# A nanobody against ribosomal RNA small subunit methyltransferase G

The starting design was a 123-residue nanobody (VHH) modelled against ribosomal RNA small subunit methyltransferase G from Synechococcus sp. Every structure and binding outcome described here was computed rather than measured.

Target sequence: MKKADPPASEPPELEALWSSWLVDLGWQPSEPQQQQLQQLYSLVMAGNRTQNLTRITDPIDFWEKHLWDSLRGLRLLGSWDEIQAQPWRGIDIGTGAGFPGIPAQIALPQAHFTLLDSSQRKIAFVQEVLQQLSLAQARAVAQRAEIWGQDPQERGSYDLALARAVAAAEICAEYCLPLLKVGGRAILYRGHWTEAEAQTLKRALSLLGGKLIHVEAFTTPHSHGMRHCLLLEKVAPTPACYPRPPGIPKRQPLGQDKRR

Starting design: ELQLVESGGGLVQAGGSLTVSCAASGFAFSKVITGWSRQAPGKERELVAMISSGGAASYADTVEGRFTISRDNAKNTLYLQMNSLKPEDTAMYYCVAYPRTPRRGIIMMEEYWGQGTQVTVSG

Folding the sequences together gives this model.
Amino acid sequence: MKKADPPASEPPELEALWSSWLVDLGWQPSEPQQQQLQQLYSLVMAGNRTQNLTRITDPIDFWEKHLWDSLRGLRLLGSWDEIQAQPWRGIDIGTGAGFPGIPAQIALPQAHFTLLDSSQRKIAFVQEVLQQLSLAQARAVAQRAEIWGQDPQERGSYDLALARAVAAAEICAEYCLPLLKVGGRAILYRGHWTEAEAQTLKRALSLLGGKLIHVEAFTTPHSHGMRHCLLLEKVAPTPACYPRPPGIPKRQPLGQDKRR
Amino acid sequence: ELQLVESGGGLVQAGGSLTVSCAASGFAFSKVITGWSRQAPGKERELVAMISSGGAASYADTVEGRFTISRDNAKNTLYLQMNSLKPEDTAMYYCVAYPRTPRRGIIMMEEYWGQGTQVTVSG
Repeated sequence: MKKADPPASEPPELEALWSSWLVDLGWQPSEPQQQQLQQLYSLVMAGNRTQNLTRITDPIDFWEKHLWDSLRGLRLLGSWDEIQAQPWRGIDIGTGAGFPGIPAQIALPQAHFTLLDSSQRKIAFVQEVLQQLSLAQARAVAQRAEIWGQDPQERGSYDLALARAVAAAEICAEYCLPLLKVGGRAILYRGHWTEAEAQTLKRALSLLGGKLIHVEAFTTPHSHGMRHCLLLEKVAPTPACYPRPPGIPKRQPLGQDKRR
Repeated sequence: ELQLVESGGGLVQAGGSLTVSCAASGFAFSKVITGWSRQAPGKERELVAMISSGGAASYADTVEGRFTISRDNAKNTLYLQMNSLKPEDTAMYYCVAYPRTPRRGIIMMEEYWGQGTQVTVSG
């Protein structure tokens, strides 16, 4: 979908949605951050004309499913005062069009996010967005998570990892845990979540040196969809054999029931 | 110029062993992540072994316990020792390297491959 150039301010309906974040998130963006988020929408819609960046093109759906959703997961880290005071070294694994990583970087200006995706085309787009939004503390990287997680300069170096719409939770855990410092945390963004999935994830985490600390269930504020965010913590070093070579985590996920 | 040259392939009986090697020029294996990829006829290429610049190794489940990746930094040579070979291991084996290449403001870990060396495991 293409819209006429957006106005300098949000439409009245979207402006009311920003203020609702005080209730839903315990925080709302400043006027400069609102301008960055609006520009992000415009840049994604423009890029979507030449790439399939997202199916979500309606402004209210975008506000909820890409912007609000990205930031809702960060609440698992603590109060907004605590979250914003820390200079997170973060990584967004499988960032795609920049979600949740770019909204997270906008909301956390002291953070340094690495936006990782294996698609060179998507990362070129993400780099353009970072430049247009003046997000100089973030960087774009075109590489597989399995390779990045074995890079000595990157392995074990992140405070925070985010993964949304990448793979099953146990696969995401194998991507995230090698990159985290001991004591570092990962947030996995999920729609539906079941006890069977939790047991698989816990088995995978025991191999990776991690623990499932918290599962938070909530509904989205506009569409009332069910969502879950998972908080993982690295409690011991991840064995050097993980992540396994590219493709193996998806083909043979950790944590599967051995009766098979 | 970056070059990777594999050697040491051949025909081997099932249950046997074989070592393939890869010589590099234009960069040092000790500075990059490297590995061995294979492609069997009609199959997709898969990375079966990987070694970090610091020397940590990881393997695909199908070869773990049988294959060993190693590196000789003085000779700038990468090795794959393959033991207990199976007919399913028959493939073209490629040396792969992932040097960092900054390009237009992004960090790119490009893949560099050699020509490959054929390993054929007969029953």

Residues are numbered sequentially along each chain, not by an antibody scheme. The binder's CDR3, from I106 to M109, ran along the target strand spanning R139 to Q143. Binder I33, M50, Y98 and R100 gathered around the helix and loop from target I147 to E154. Binder S58 and several framework residues met the target's C-terminal region, from C241 to Q252.

Each design was made from, and compared with, the best design so far, called the reference. At first this was the starting design.

## CDR3 and CDR2 along the target's strand and flanking helices

The first design combined I107H and M109Q. Binder I107 had rested against target R139, V141 and W148, with backbone hydrogen bonds to A140 and A142. Binder M109 had touched target Q143, W148 and D151, its backbone hydrogen bonding to Q143. With both swapped in, the nanobody ended up a weaker predicted binder. It could not be placed reliably on the target. Losing two hydrophobic side chains beside target W148 may have hurt, but their effects could not be separated.

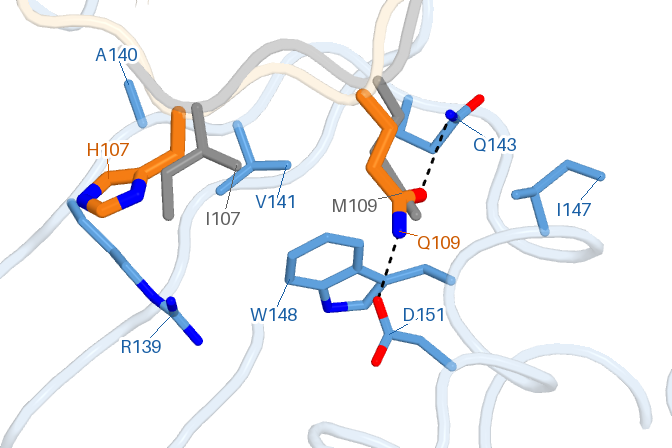
Binder I107H and M109Q near target R139, V141, Q143 and W148, with old side chains in gray, new ones in orange and target residues in blue. Dashes in these pictures mark polar contacts in a single prediction; some don't hold up in repeat predictions, and the text doesn't count them.

The next design paired S58Y with M109W. Binder S58 had sat against target C241, and binder M109 against target Q143, W148 and D151. Relative to the reference, the pair was predicted to be detrimental to binding. No dependable pose emerged. Both mutations added bulk, so crowding at either site was plausible.

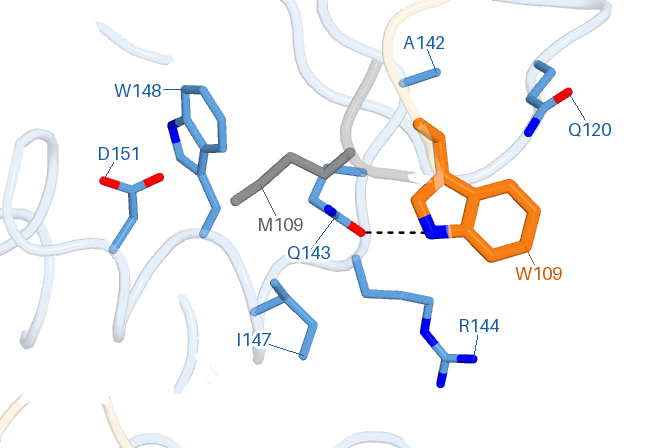
Binder M109W beside target Q143, I147, W148 and D151.

M109L was then made alone, replacing the same methionine on target Q143, W148 and D151. It amounted to a downgrade in predicted binding, and the binder's placement became uncertain. Leucine is also hydrophobic, which suggested that methionine's length or flexibility mattered.

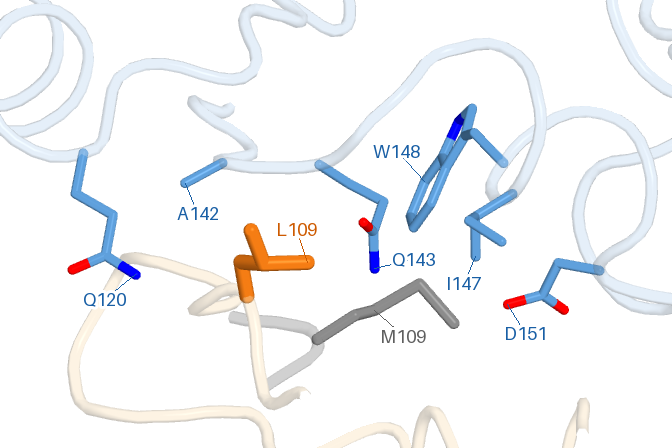
Binder M109L among target Q143, I147, W148 and D151.

Y98L and R100Y came together. Binder Y98 had leaned on target I147, while binder R100 had lain against target W148 and formed salt bridges with D151 and E154. After these mutations, the binder showed a loss in predicted affinity. The model gave no trustworthy arrangement, though tyrosine's inability to form salt bridges was one possible cause.

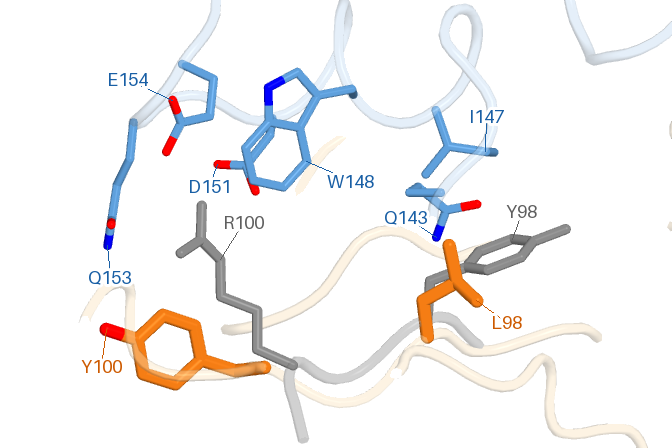
Binder Y98L and R100Y, laid onto the reference pose, with target I147, W148, D151 and E154.

Another design carried Y98R and M108F. Binder Y98 had contacted target I147, and binder M108 had contacted target Q120 and A142. Against the reference, predicted binding was weaker. The pose was too uncertain to read. A charge beside an isoleucine, or a rigid ring in place of a flexible chain, could have been responsible.

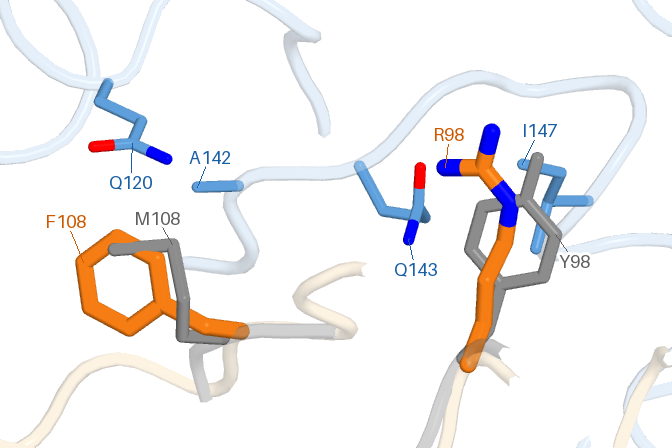
Binder Y98R and M108F with target Q120, A142, Q143 and I147.

G54F was combined with I106K. Binder G54 had only grazed target P152, whereas binder I106 had nestled against I123 and Q127 on a target helix. Swapping in the pair left a binder expected to be weaker, with no well-defined pose. Lysine may have suited the partly hydrophobic patch poorly, or phenylalanine may have been too large for CDR2.

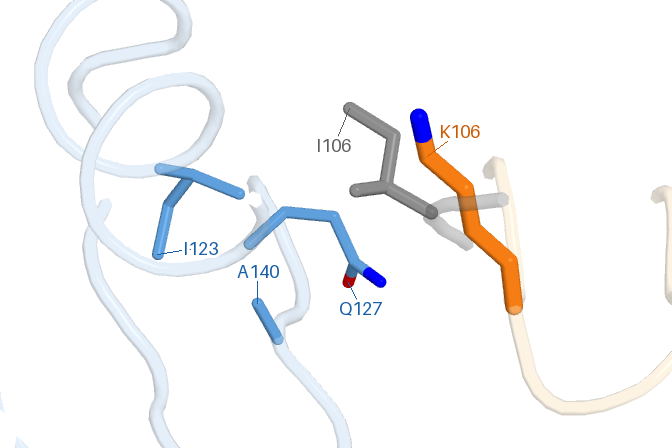
Binder I106K near target I123, Q127 and A140.

G54P and R100S changed the binder glycine near target P152 and the arginine that bridged to target D151 and E154. The computation marked them as likely detrimental relative to the reference. No reliable complex was found. Serine gave up the positive charge and proline restricts the backbone, so either could have contributed. The starting design remained the reference.

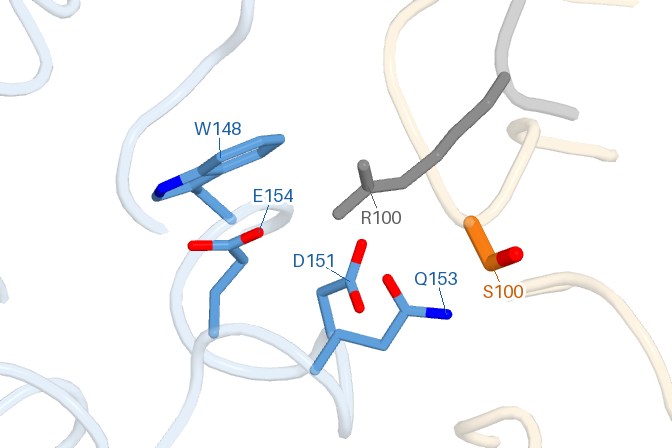
Binder R100S, laid onto the reference pose, with target W148, D151, Q153 and E154.

## The edges of CDR1 and CDR3

V32I was paired with R104G. Binder V32 had made no consistent contact with the target, and binder R104 had only brushed target Q127. The pair counted as an upgrade to predicted binding, and both mutations entered the reference. Binder I32 still lacked a steady contact, and G104 lightly touched target Q127 and Q131. These contacts did not explain the gain, which may have come from a change in loop shape.

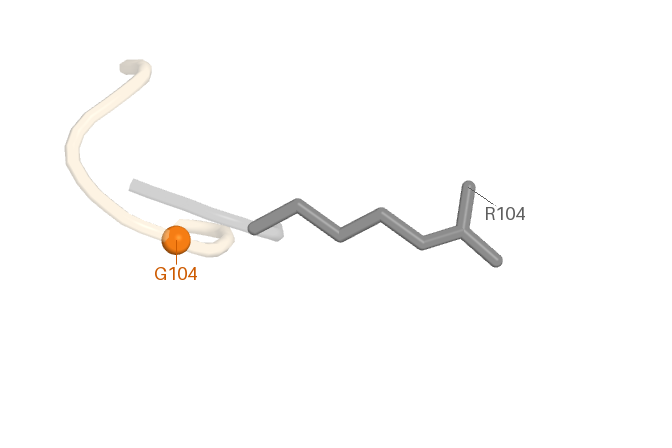
Binder R104G, with no target residue close enough to be drawn.

## Around the target's Q150 to E154 segment and C241

S52N altered a CDR2 serine that had made only glancing contact with target Q150. After this mutation, the binder showed a large gain in predicted affinity and became the reference. Binder N52 formed a hydrogen bond to the backbone of target Q150. The longer amide side chain probably reached a partner that serine could not, at the end of a helix, where backbone carbonyls are often free to accept a bond.

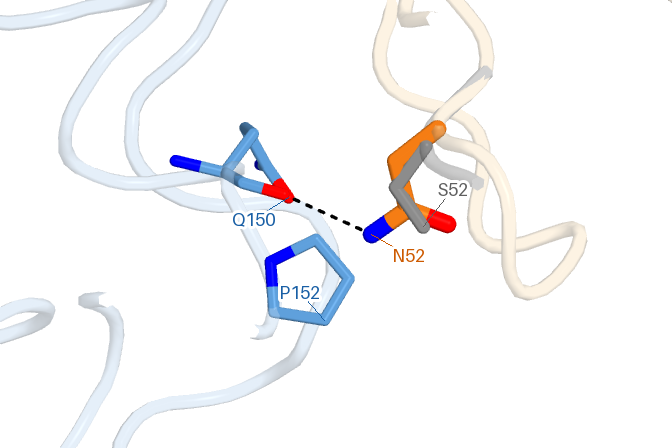
Binder S52N beside target Q150 and P152.

R100Y was next made on its own. Binder R100 had touched target W148 and Q153 and formed salt bridges with D151 and E154, despite lying near the target's positive R139. Compared with the reference, modelled binding was weaker, and the mutation was dropped. Binder Y100 stayed against target W148 and hydrogen bonded to D151. A neutral hydrogen bond apparently did not make up for the lost charge pairing.

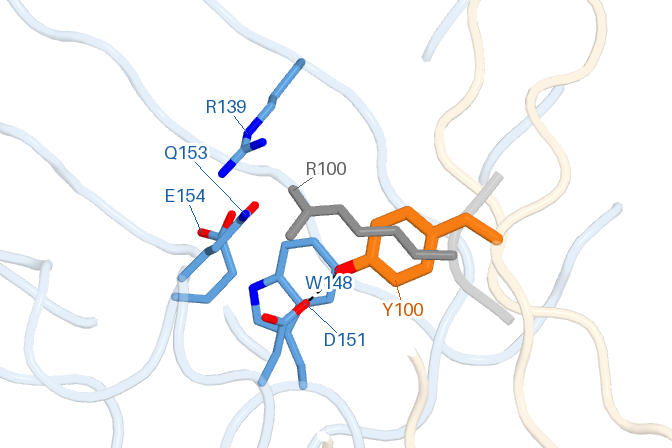
Binder R100Y among target R139, W148, D151 and E154.

S58A removed the hydroxyl from the binder serine resting on target C241. With alanine swapped in, the nanobody ended up a stronger predicted binder, and the mutation was kept. Binder A58 rested on the same cysteine, so no new contact accounted for the gain. A small nonpolar group may have fitted better than a hydroxyl, which is costly to bury without a partner.

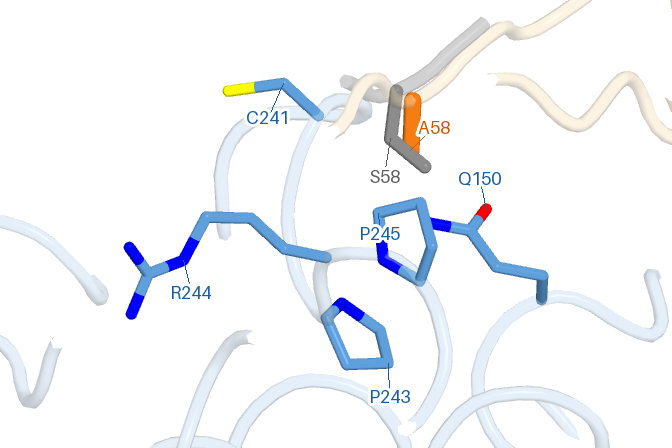
Binder S58A near target C241, P243, R244 and P245.

M109L was tried in this updated reference, where binder M109 had lain against target Q143 and W148. It was predicted to be detrimental to binding and was not kept. Binder L109 retained both contacts and the backbone hydrogen bond to target Q143. The contacts left the loss unexplained, though a subtle difference in fit was possible.

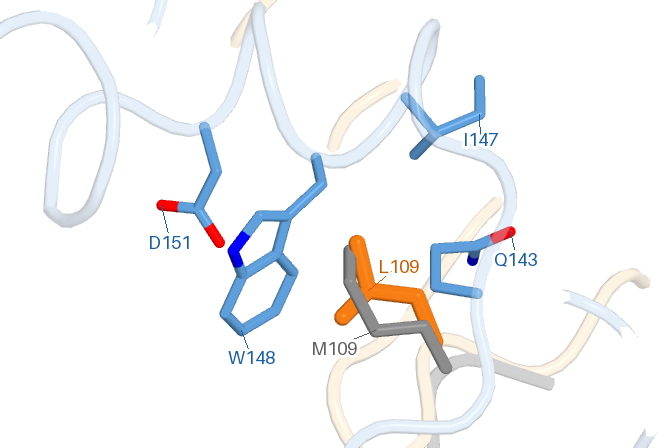
Binder M109L with target Q143, I147, W148 and D151.

R100W replaced the binder arginine that lay on target W148 and paired with D151 and E154. This was a large downgrade in predicted binding, and the reference stood. Binder W100 held no stable contact with the target, and binder I33 lost its contact with target I147. The bulky, uncharged ring probably both forfeited the salt bridges and disturbed nearby packing.

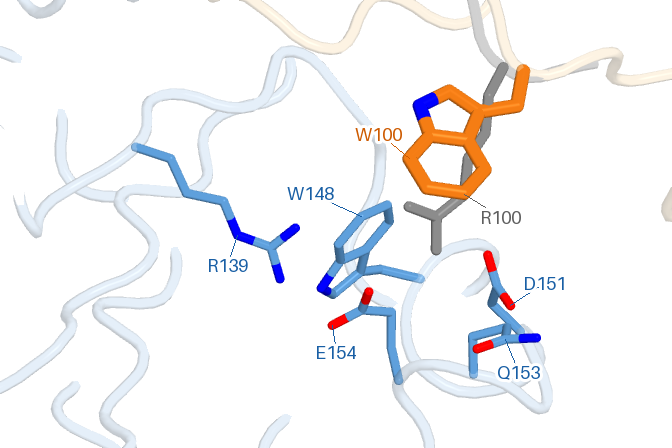
Binder R100W with target R139, W148, D151 and E154.

G54A and A56G were made together in CDR2. Binder G54 had skimmed target P152, and binder A56 had skimmed target A240. Afterward, the binder showed a gain in computed affinity, and both were carried forward. Binder A54 now packed against target P152, while binder G56 remained in marginal contact with target A240. Binder N52 also gained a further hydrogen bond to target Q150. The loop may have seated more closely, though neither mutation could be credited alone.

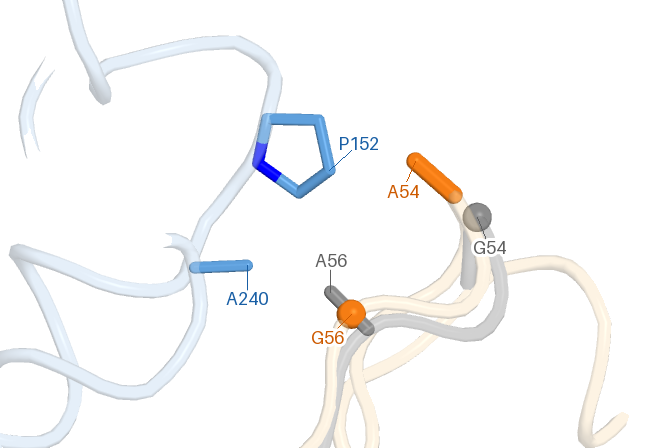
Binder G54A and A56G near target P152 and A240.

## The strand pairing and the CDR2 flank

I107E put an acid where binder I107 had lain against target R139, V141 and W148. Against the reference, predicted binding was roughly equivalent, and isoleucine was retained. Binder E107 lost that packing but formed a salt bridge with target R139 and kept the backbone hydrogen bonds to target A140 and A142. The charge pair seemed to offset the lost hydrophobic contact.

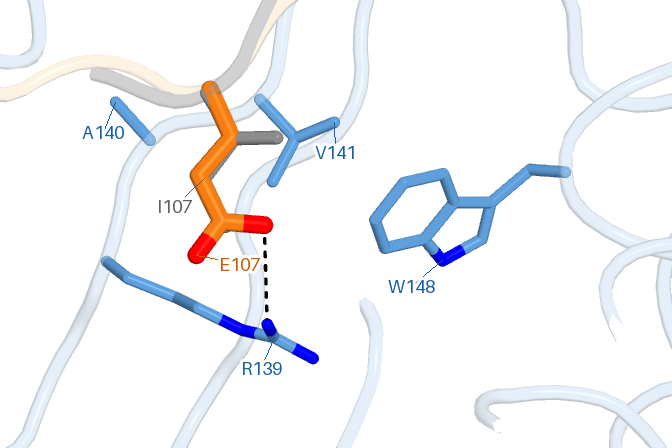
Binder I107E beside target R139, A140, V141 and W148.

A57K was combined with M109L. Binder A57 had only brushed target A240 and C241, while binder M109 had touched target Q143, I147 and W148. With both swapped in, the design was predicted to bind much like the reference, which stayed unchanged. Binder K57 remained as peripheral as the alanine. Binder L109 lost target I147 but kept the other contacts and the backbone hydrogen bond. Since M109L alone had been unfavorable, lysine or the altered CDR2 may have compensated, but the contacts did not show how.

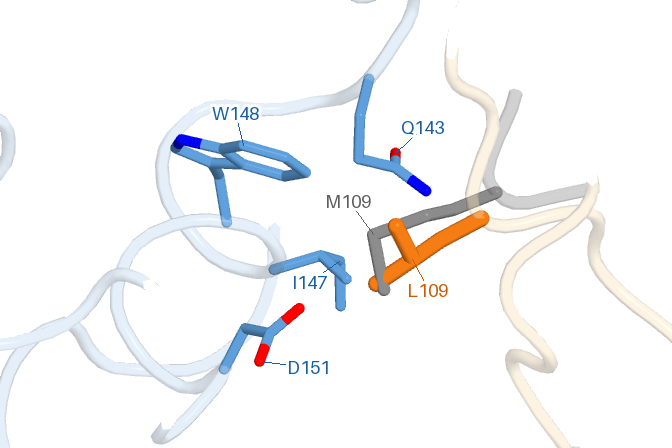
Binder M109L near target Q143, I147, W148 and D151.

## The whole interface

The best design carried V32I, S52N, G54A, A56G, S58A and R104G. It was predicted to bind far better than the starting design, and its interface was modelled with confidence.

Final design: ELQLVESGGGLVQAGGSLTVSCAASGFAFSKIITGWSRQAPGKERELVAMINSAGGAAYADTVEGRFTISRDNAKNTLYLQMNSLKPEDTAMYYCVAYPRTPRGGIIMMEEYWGQGTQVTVSG

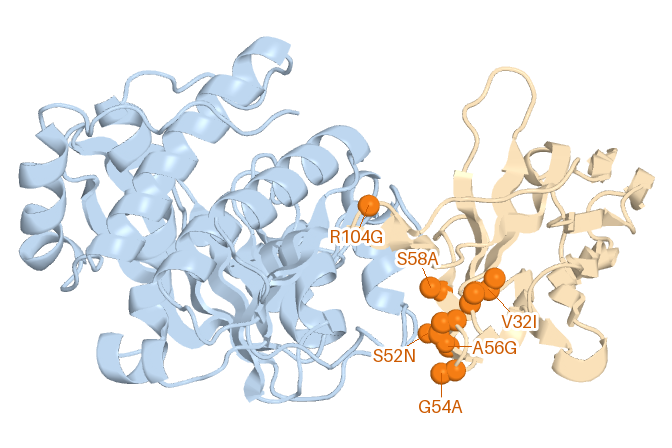
The whole final complex, with the target in pale blue, the binder in pale orange and side chains that differ from the start as orange spheres.

The predictions favored a CDR3 paired with the target strand through the backbone of binder position 107, where isoleucine and glutamate served about equally. Around it, binder I106, M108 and M109 supplied hydrophobic packing. Binder position 100 favored arginine, facing target D151 and E154. In CDR2, the models preferred asparagine at 52 to hydrogen bond with target Q150, alanine at 58 against target C241, and alanine at 54 together with glycine at 56.

Other contacts were present in both the starting and final designs but were never tested alone. Binder I33 and Y98 covered target I147, and binder L47, M50 and A60 met the patch around target P245 and I248. Binder E46 and D61 formed salt bridges with target R251 and R244, respectively.

The predictions argued most clearly against aromatic residues at binder position 100, and no replacement of M109 improved a design. Large rings at binder positions 54, 58 and 108, lysine at 106 and replacements of Y98 also warranted caution, although each appeared only alongside another mutation.